# Side-chain changes in a minibinder against a Bacteroidota plasmid stabilization protein

The starting design is a helical minibinder of 85 residues that sits against its target, a plasmid stabilization system protein from Bacteroidota, using its first two helices. All structures and binding effects described here are model predictions, not experimental findings.

Target sequence: MNYTRIVKPEAELDILRSAQWYERKQQDLGLRFLDEVEEKLDLITSNPLHYQVRYNTIRFSLIKHFPYAIHFIVEDKNVVVLAVLGTREDPDKWQ

Starting design: SREEAERIVRRLLERMEEAGEKRRRRIVRLIKHRLQQEVGPEDEEEFDGLEAILEDMASRKVSRREVEEMIRLVRSFLEEVERRR

Predicted starting complex, target first:
Amino acid sequence: MNYTRIVKPEAELDILRSAQWYERKQQDLGLRFLDEVEEKLDLITSNPLHYQVRYNTIRFSLIKHFPYAIHFIVEDKNVVVLAVLGTREDPDKWQ
Amino acid sequence: SREEAERIVRRLLERMEEAGEKRRRRIVRLIKHRLQQEVGPEDEEEFDGLEAILEDMASRKVSRREVEEMIRLVRSFLEEVERRR
Repeated sequence: MNYTRIVKPEAELDILRSAQWYERKQQDLGLRFLDEVEEKLDLITSNPLHYQVRYNTIRFSLIKHFPYAIHFIVEDKNVVVLAVLGTREDPDKWQ
Repeated sequence: SREEAERIVRRLLERMEEAGEKRRRRIVRLIKHRLQQEVGPEDEEEFDGLEAILEDMASRKVSRREVEEMIRLVRSFLEEVERRR
């Protein structure tokens, strides 16, 4: 019932790059993205097994108002966040 | 890019006065990420100082005057970074 959240460096960078991209597009939109990611991570951490395994051990959860998904695994009492990626329209965050 | 960084950071800083603690931390997190993209090895000591000030601002309520002072500090920092290139 009590899980520890571990956000891998690559996932942290995904989050920040996407938030920066949204903030460049519209004032406060990047901040809203960060808010929703944190809210979803809290939900995941509170009940990570609620989310179905998509393949291998990787689970998937959608962000409410942004076309992004949080990819994570559950290892013992750890929720390990592997990536935060666009679901169908990858933002141009690396170009 | 320096111009874009300054503009983005100024807009974010302008949100600090009315922000609650969680929003201030998110604002500072995004500001630090944007400024880090401009930092070279010769800028690291000054950037560490700037980060410390930003973290202090995130930890407490900030005034309009403090926001304006930080905007000036960021501008000065970015101007010096560009001069060193």

On binder helix 1, Glu4 and Arg15 form salt bridges with target Arg24 and Asp28, while Ile8 and Leu12 rest against target Glu23, Arg24 and Leu31. On binder helix 2, Arg23 and Arg26 pair with target Asp35, and Arg29 with target Glu12. Binder Ile27 and Leu30 add nonpolar contact, and binder His33 and Gln37 hydrogen-bond to target Gln20.

Each step alters the best design so far, called the reference, and is compared with it.

## 1. Glu79Lys

Predicted binding affinity following Glu79Lys turns out essentially unchanged. The position lies on binder helix 4, where neither side chain makes lasting contact with the target, which probably explains why the charge reversal is tolerated. The starting design remains the reference.

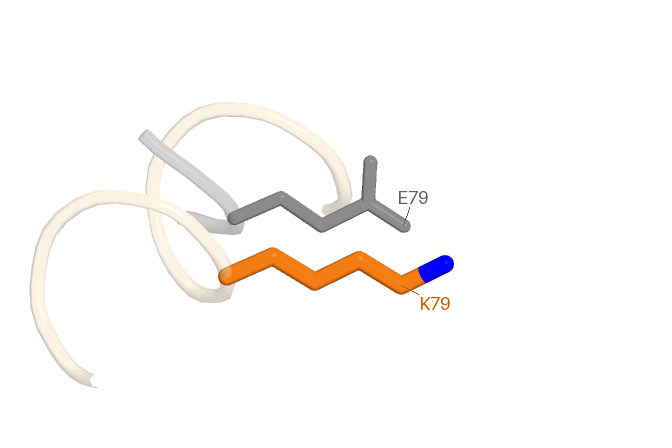
Glu79Lys, with the old side chain in gray and the new in orange; target residues, blue in the close-ups, are too distant to appear here. Throughout, dashed lines are the polar contacts of just the one model drawn; the discussion ignores those that don't recur across predictions.

## 2. Leu30Phe + Gln37Tyr

All told, the Leu30Phe + Gln37Tyr variant is predicted to bind the target about as strongly as the reference. Binder Phe30 keeps the leucine's contacts with target Ala19, Gln20 and Glu23 and extends to Gly30 and Leu34. Binder Tyr37 gives up the hydrogen bond to target Gln20, and binder Glu4 and Leu12 lose contacts on helix 1. Gains and losses may cancel, and neither change is kept.

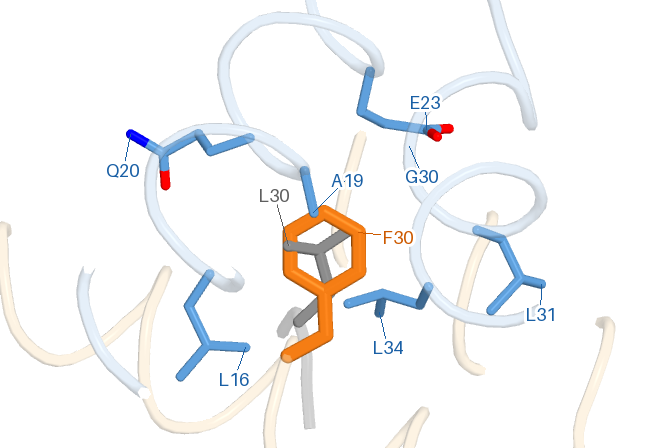
Leu30Phe among target Ala19, Gln20, Glu23, Gly30 and Leu34.

## 3. Glu4Pro + Leu12Ile

Looking at Glu4Pro + Leu12Ile, the predicted binding verdict is unfavorable, and the variant has no reliable placement on the target. Proline cannot reproduce the salt bridge to target Arg24 and may disturb helix 1. Beta-branched isoleucine may fit target Glu23 and Leu31 less well than leucine. The two effects cannot be separated, and both changes are dropped.

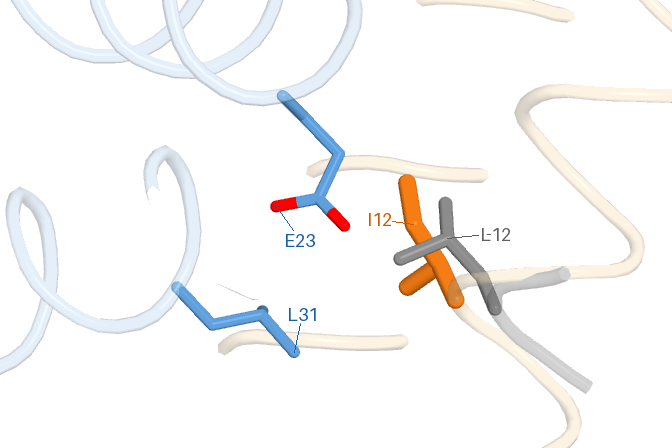
Leu12Ile beside target Glu23 and Leu31.

## 4. Leu12Asp

With Leu12Asp, the modelled complex seems more loosely bound, and its arrangement is uncertain. The binder's leucine lies against target Leu31 and Glu23. Aspartate would put a negative charge between a hydrophobic side chain and another acid, a likely reason for the loss. Leucine stays.

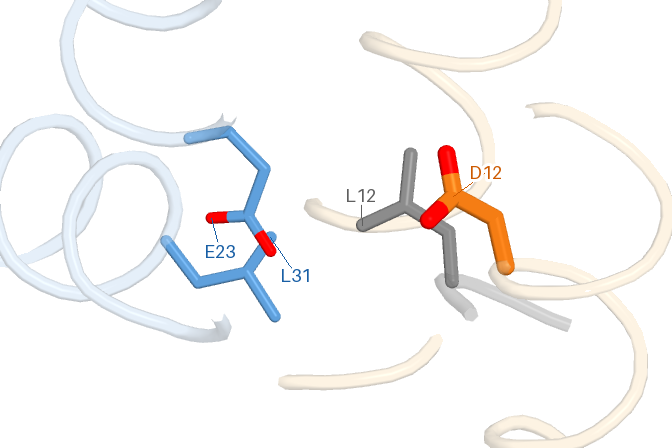
Leu12Asp next to target Glu23 and Leu31.

## 5. Gln37Leu

Computed affinity following Gln37Leu turns out about the same. Leucine loses the hydrogen bond to target Gln20 and finds no stable partner, while binder His33 gains contact with target Arg17. As in step 2, this hydrogen bond appears dispensable. The reference is unchanged.

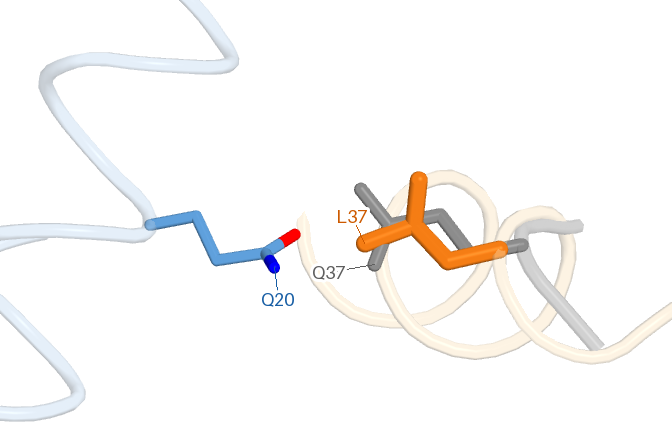
Gln37Leu near target Gln20.

## 6. Arg15Glu

All told, the Arg15Glu variant is expected to bind the target more weakly, and no dependable binding geometry emerges. The binder's arginine forms a salt bridge with target Asp28, so glutamate probably replaces attraction with repulsion. The change is discarded.

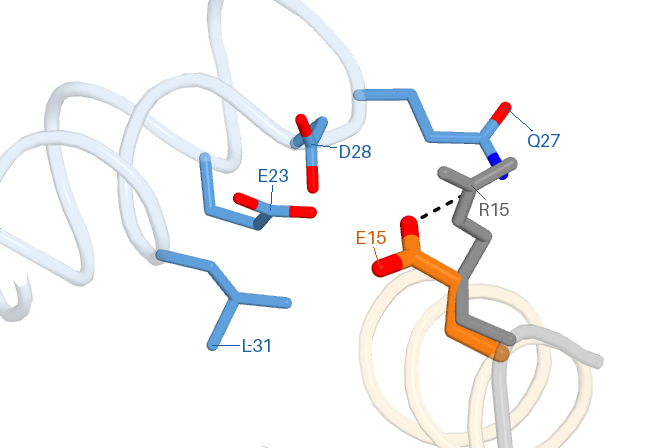
Arg15Glu with target Glu23, Gln27, Asp28 and Leu31.

## 7. His33Ile

For His33Ile, the predicted binding verdict is unfavorable, again without a trustworthy placement. Binder His33 lies against target Leu16 and hydrogen-bonds to target Gln20. Isoleucine offers neither the flat ring nor its polar nitrogens, and either loss could matter. Histidine is retained.

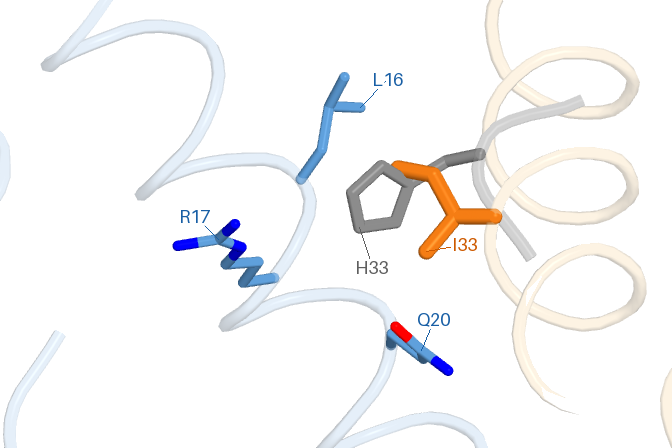
His33Ile facing target Leu16, Arg17 and Gln20.

## 8. Glu4Asp + Arg26His

With Glu4Asp + Arg26His, the modelled complex seems far more tightly bound. Binder Asp4 preserves the salt bridge to target Arg24. Binder His26 stays against target Leu34 and Asp35 and trades the arginine's salt bridge for hydrogen bonds to target Asp35 and Glu38.

Nearby, binder Arg25 pairs with target Glu38, and binder Arg23 meets target Leu31. Against these gains, binder His33 loses its hydrogen bond, and binder Arg34 approaches the like-charged target Arg24. The compact imidazole may let helix 2 settle better against the acidic patch, but neither change is tested alone. Both enter the new reference.

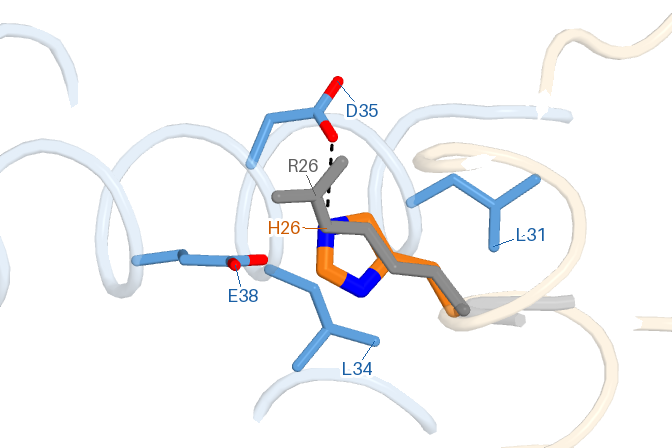
Arg26His with target Leu31, Leu34, Asp35 and Glu38.

## 9. Arg15Gln + Lys22Glu

Predicted affinity following Arg15Gln + Lys22Glu turns out much lower. Binder Gln15 only grazes the target and loses the salt bridge to its Asp28, which binder Arg23 takes up. Binder Glu22 brings a negative charge close to target Glu38, and binder Arg25 no longer pairs with that residue. Both changes remove positive charge opposite an acidic surface, so both may contribute. Neither is kept.

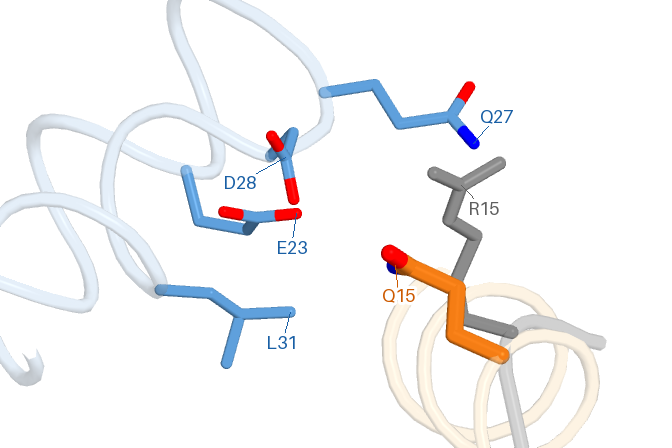
Arg15Gln near target Glu23, Gln27, Asp28 and Leu31.

## 10. Lys22Arg + Arg34His

All told, the Lys22Arg + Arg34His variant is predicted to bind the target much as the reference does. Binder Arg22 forms salt bridges with target Glu38 and Asp42, where lysine made only glancing contact. Binder His34 removes the like-charge encounter with target Arg24 and touches target Gln20. However, the salt bridge from binder Asp4 disappears, which may offset these gains. The reference stands.

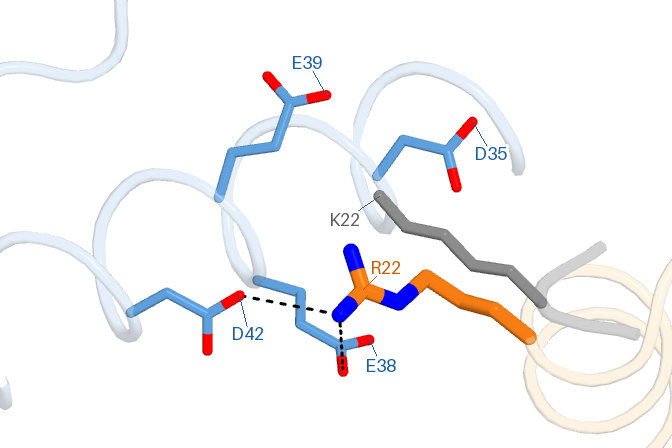
Lys22Arg opposite target Asp35, Glu38, Glu39 and Asp42.

## 11. Ile8Gln + Leu30Val

Looking at Ile8Gln + Leu30Val, the computed binding verdict is unfavorable. Binder Gln8 still touches target Arg24, but Val30 hardly reaches target Ala19, Leu31 and Leu34, which the leucine covers in the reference. Looser hydrophobic packing is a plausible cause, although the polar glutamine may share responsibility. Both changes are dropped.

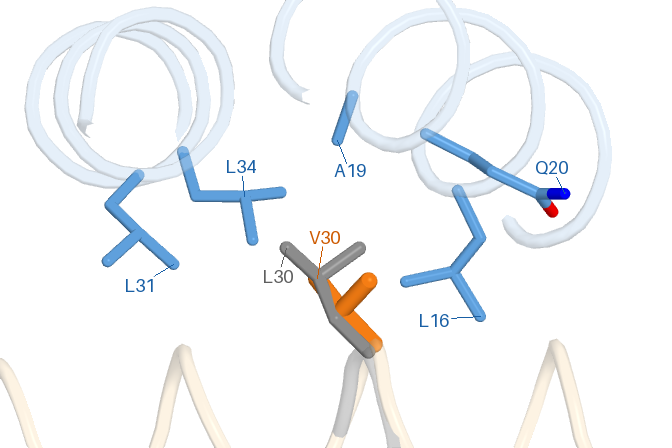
Leu30Val with target Leu16, Ala19, Gln20, Leu31 and Leu34.

## 12. Arg29Asp

With Arg29Asp, the predicted complex seems more loosely bound. The binder's arginine lies along target Leu16 and ends in a salt bridge with target Glu12. Aspartate is short and oppositely charged, and merely brushes that leucine. Binder Arg25 and His26 also lose interactions with target Glu38. Both length and charge appear useful, and arginine stays.

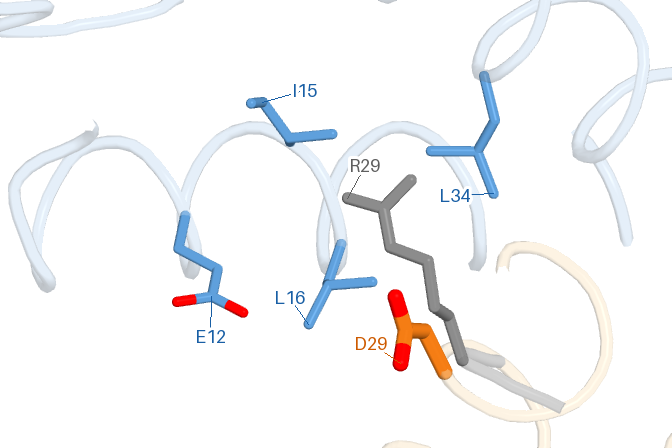
Arg29Asp with target Glu12, Ile15, Leu16 and Leu34.

## 13. Arg15His

Modelled affinity following Arg15His turns out lower. Binder His15 hydrogen-bonds to target Gln27 but loses the salt bridge to target Asp28. Binder Arg23 again pairs with that aspartate, apparently without making up for a long, charged side chain at position 15. The change is not adopted.

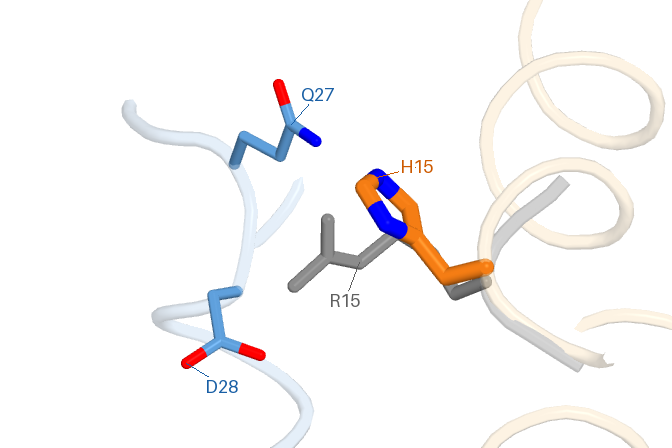
Arg15His beside target Gln27 and Asp28.

## 14. Arg34Gln

All told, the Arg34Gln variant is expected to bind the target about as well as the reference. Glutamine removes the positive charge near target Arg24 and hydrogen-bonds to target Gln20, as binder His33 now does again. As in step 10, binder Asp4 loses its salt bridge and binder Leu30 shifts from target Leu34 toward Gln20. The contacts seem to be exchanged without net benefit, and the reference holds.

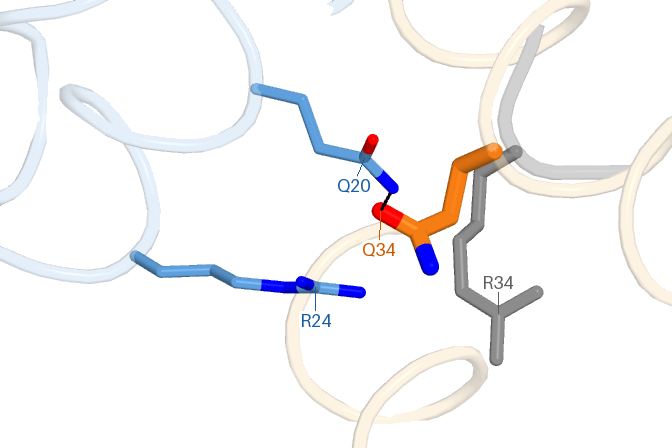
Arg34Gln near target Gln20 and Arg24.

## 15. Arg15Met

For Arg15Met, the predicted binding verdict is strongly unfavorable, and the binder cannot be placed with confidence. Methionine is long and flexible but cannot form a salt bridge with target Asp28, suggesting that reach without charge is insufficient here. Arginine remains.

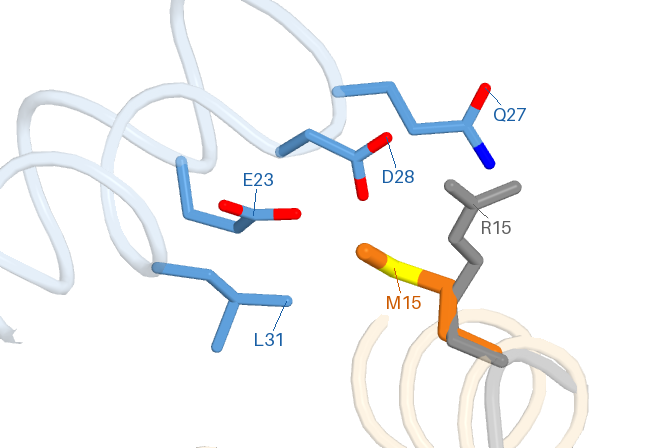
Arg15Met, with the variant laid onto the earlier design's pose, beside target Glu23, Gln27, Asp28 and Leu31.

## 16. Arg11Ser + His26Ala

With Arg11Ser + His26Ala, the modelled complex seems more loosely bound. Binder position 11 touches the target only lightly with either side chain. Binder Ala26 keeps contact with target Leu34 but loses the hydrogen bonds to target Asp35 and Glu38, and the salt bridge from binder Arg25 also goes. Removing histidine is the likelier cause, though it is not isolated. Neither change is kept.

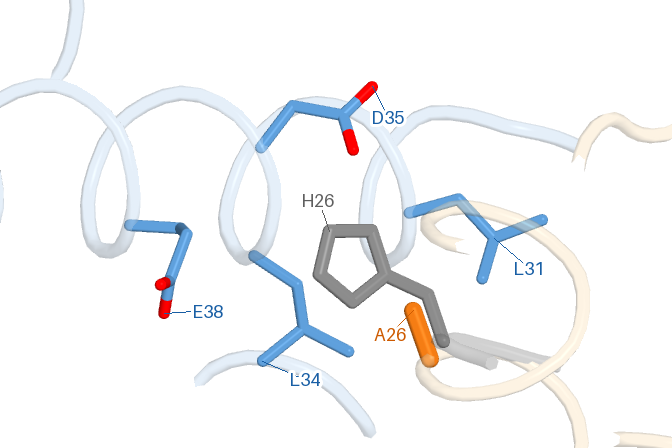
His26Ala with target Leu31, Leu34, Asp35 and Glu38.

## 17. Ile8Phe

Predicted affinity following Ile8Phe turns out higher. The binder's isoleucine contacts only target Arg24, whereas phenylalanine spans target Gln20, Glu23 and Arg24. Binder Leu30 also gains contact with target Gln20. The broad ring probably covers the aliphatic portions of these long polar side chains more fully. This variant becomes the reference.

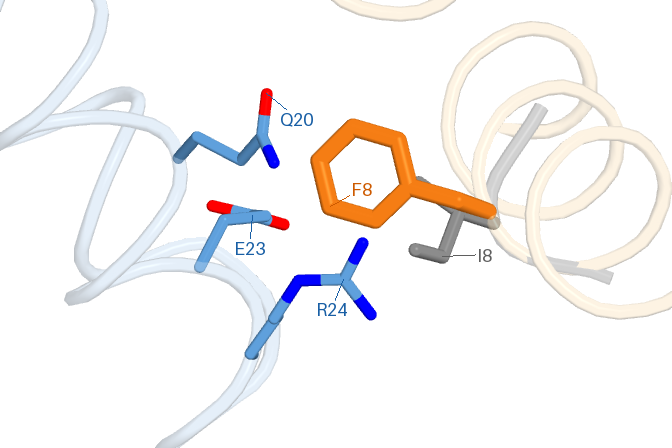
Ile8Phe against target Gln20, Glu23 and Arg24.

## 18. His26Ala + Arg29Tyr

All told, the His26Ala + Arg29Tyr variant is predicted to bind the target far more weakly. Binder Ala26 loses the hydrogen bond to target Asp35 and retains only marginal contact. Binder Tyr29 lies against target Leu16 and Leu34 but replaces the salt bridge to target Glu12 with a hydrogen bond. Binder Leu30 and His33 also lose contact with target Gln20. Weakening two polar anchors together may explain the drop, and both changes are discarded.

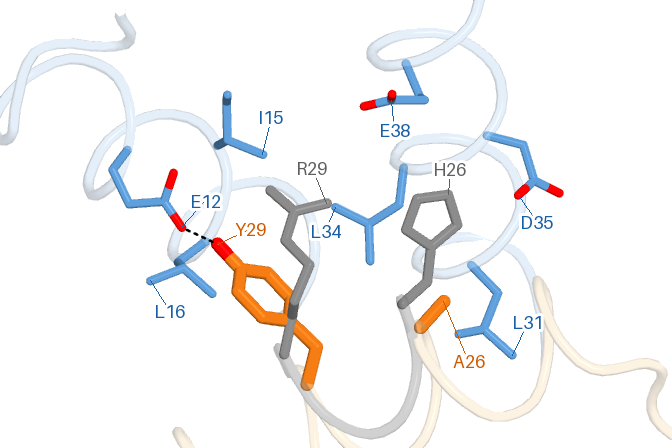
His26Ala + Arg29Tyr with target Glu12, Leu16, Leu31, Leu34 and Asp35.

## 19. Arg15Tyr

Looking at Arg15Tyr, the computed binding verdict is strongly unfavorable. Tyrosine rests on target Leu31, abandoning the contact with target Gln27 and the salt bridge to target Asp28, while binder Leu30 loses target Glu23. Aromatic bulk appears to be no substitute for the charge. The reference is retained.

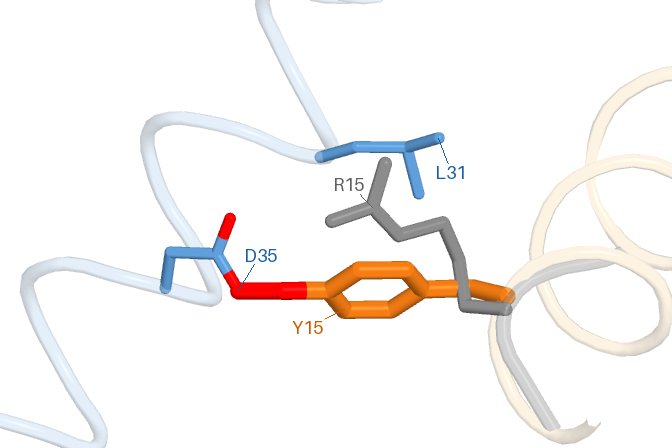
Arg15Tyr, with the old binder laid onto the new pose, near target Leu31 and Asp35.

## The resulting design

The best design overall is that of step 17, carrying Glu4Asp + Ile8Phe + Arg26His. Its interface is modelled with confidence, and its predicted binding is far stronger than that of the starting design.

Final sequence: SREDAERFVRRLLERMEEAGEKRRRHIVRLIKHRLQQEVGPEDEEEFDGLEAILEDMASRKVSRREVEEMIRLVRSFLEEVERRR

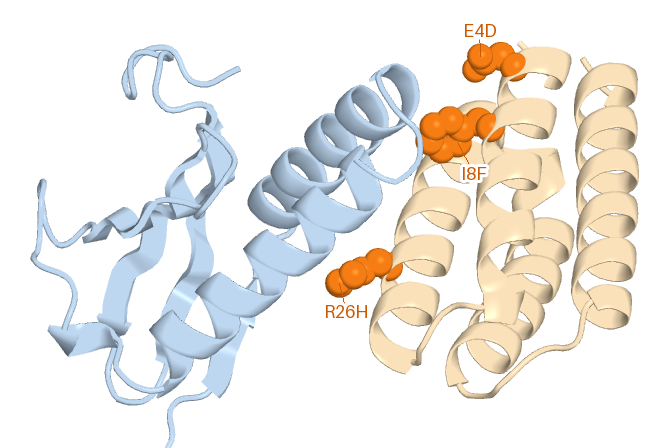
The final complex, with the target in pale blue, the binder in pale orange and the side chains that differ from the start as orange spheres.

## What the target wants from a binder

The predictions favor a nonpolar center bordered by side chains that complement the target's acids. In the center, they favor phenylalanine at binder position 8, over target Gln20, Glu23 and Arg24, and leucine at 12, against target Glu23 and Leu31. Leucine also suits binder position 30, where phenylalanine is tolerated in a paired change.

At the border, the clearest preference is arginine at binder position 15, facing target Asp28, since every variant replacing it is predicted to bind more weakly. Binder Arg29 suits target Glu12 and Leu16, and binder His33 suits target Leu16 and Gln20. Binder His26, facing target Leu34 and Asp35, is favored together with Asp4, which pairs with target Arg24. Binder positions 34, 37 and 79 accept the substitutions tried.

The predictions argue against acidic side chains at binder positions 12, 15 and 29, and against isoleucine at 33. With less certainty, because these changes occur only in pairs, they also disfavor proline at binder position 4, glutamate at 22, alanine at 26 and valine at 30.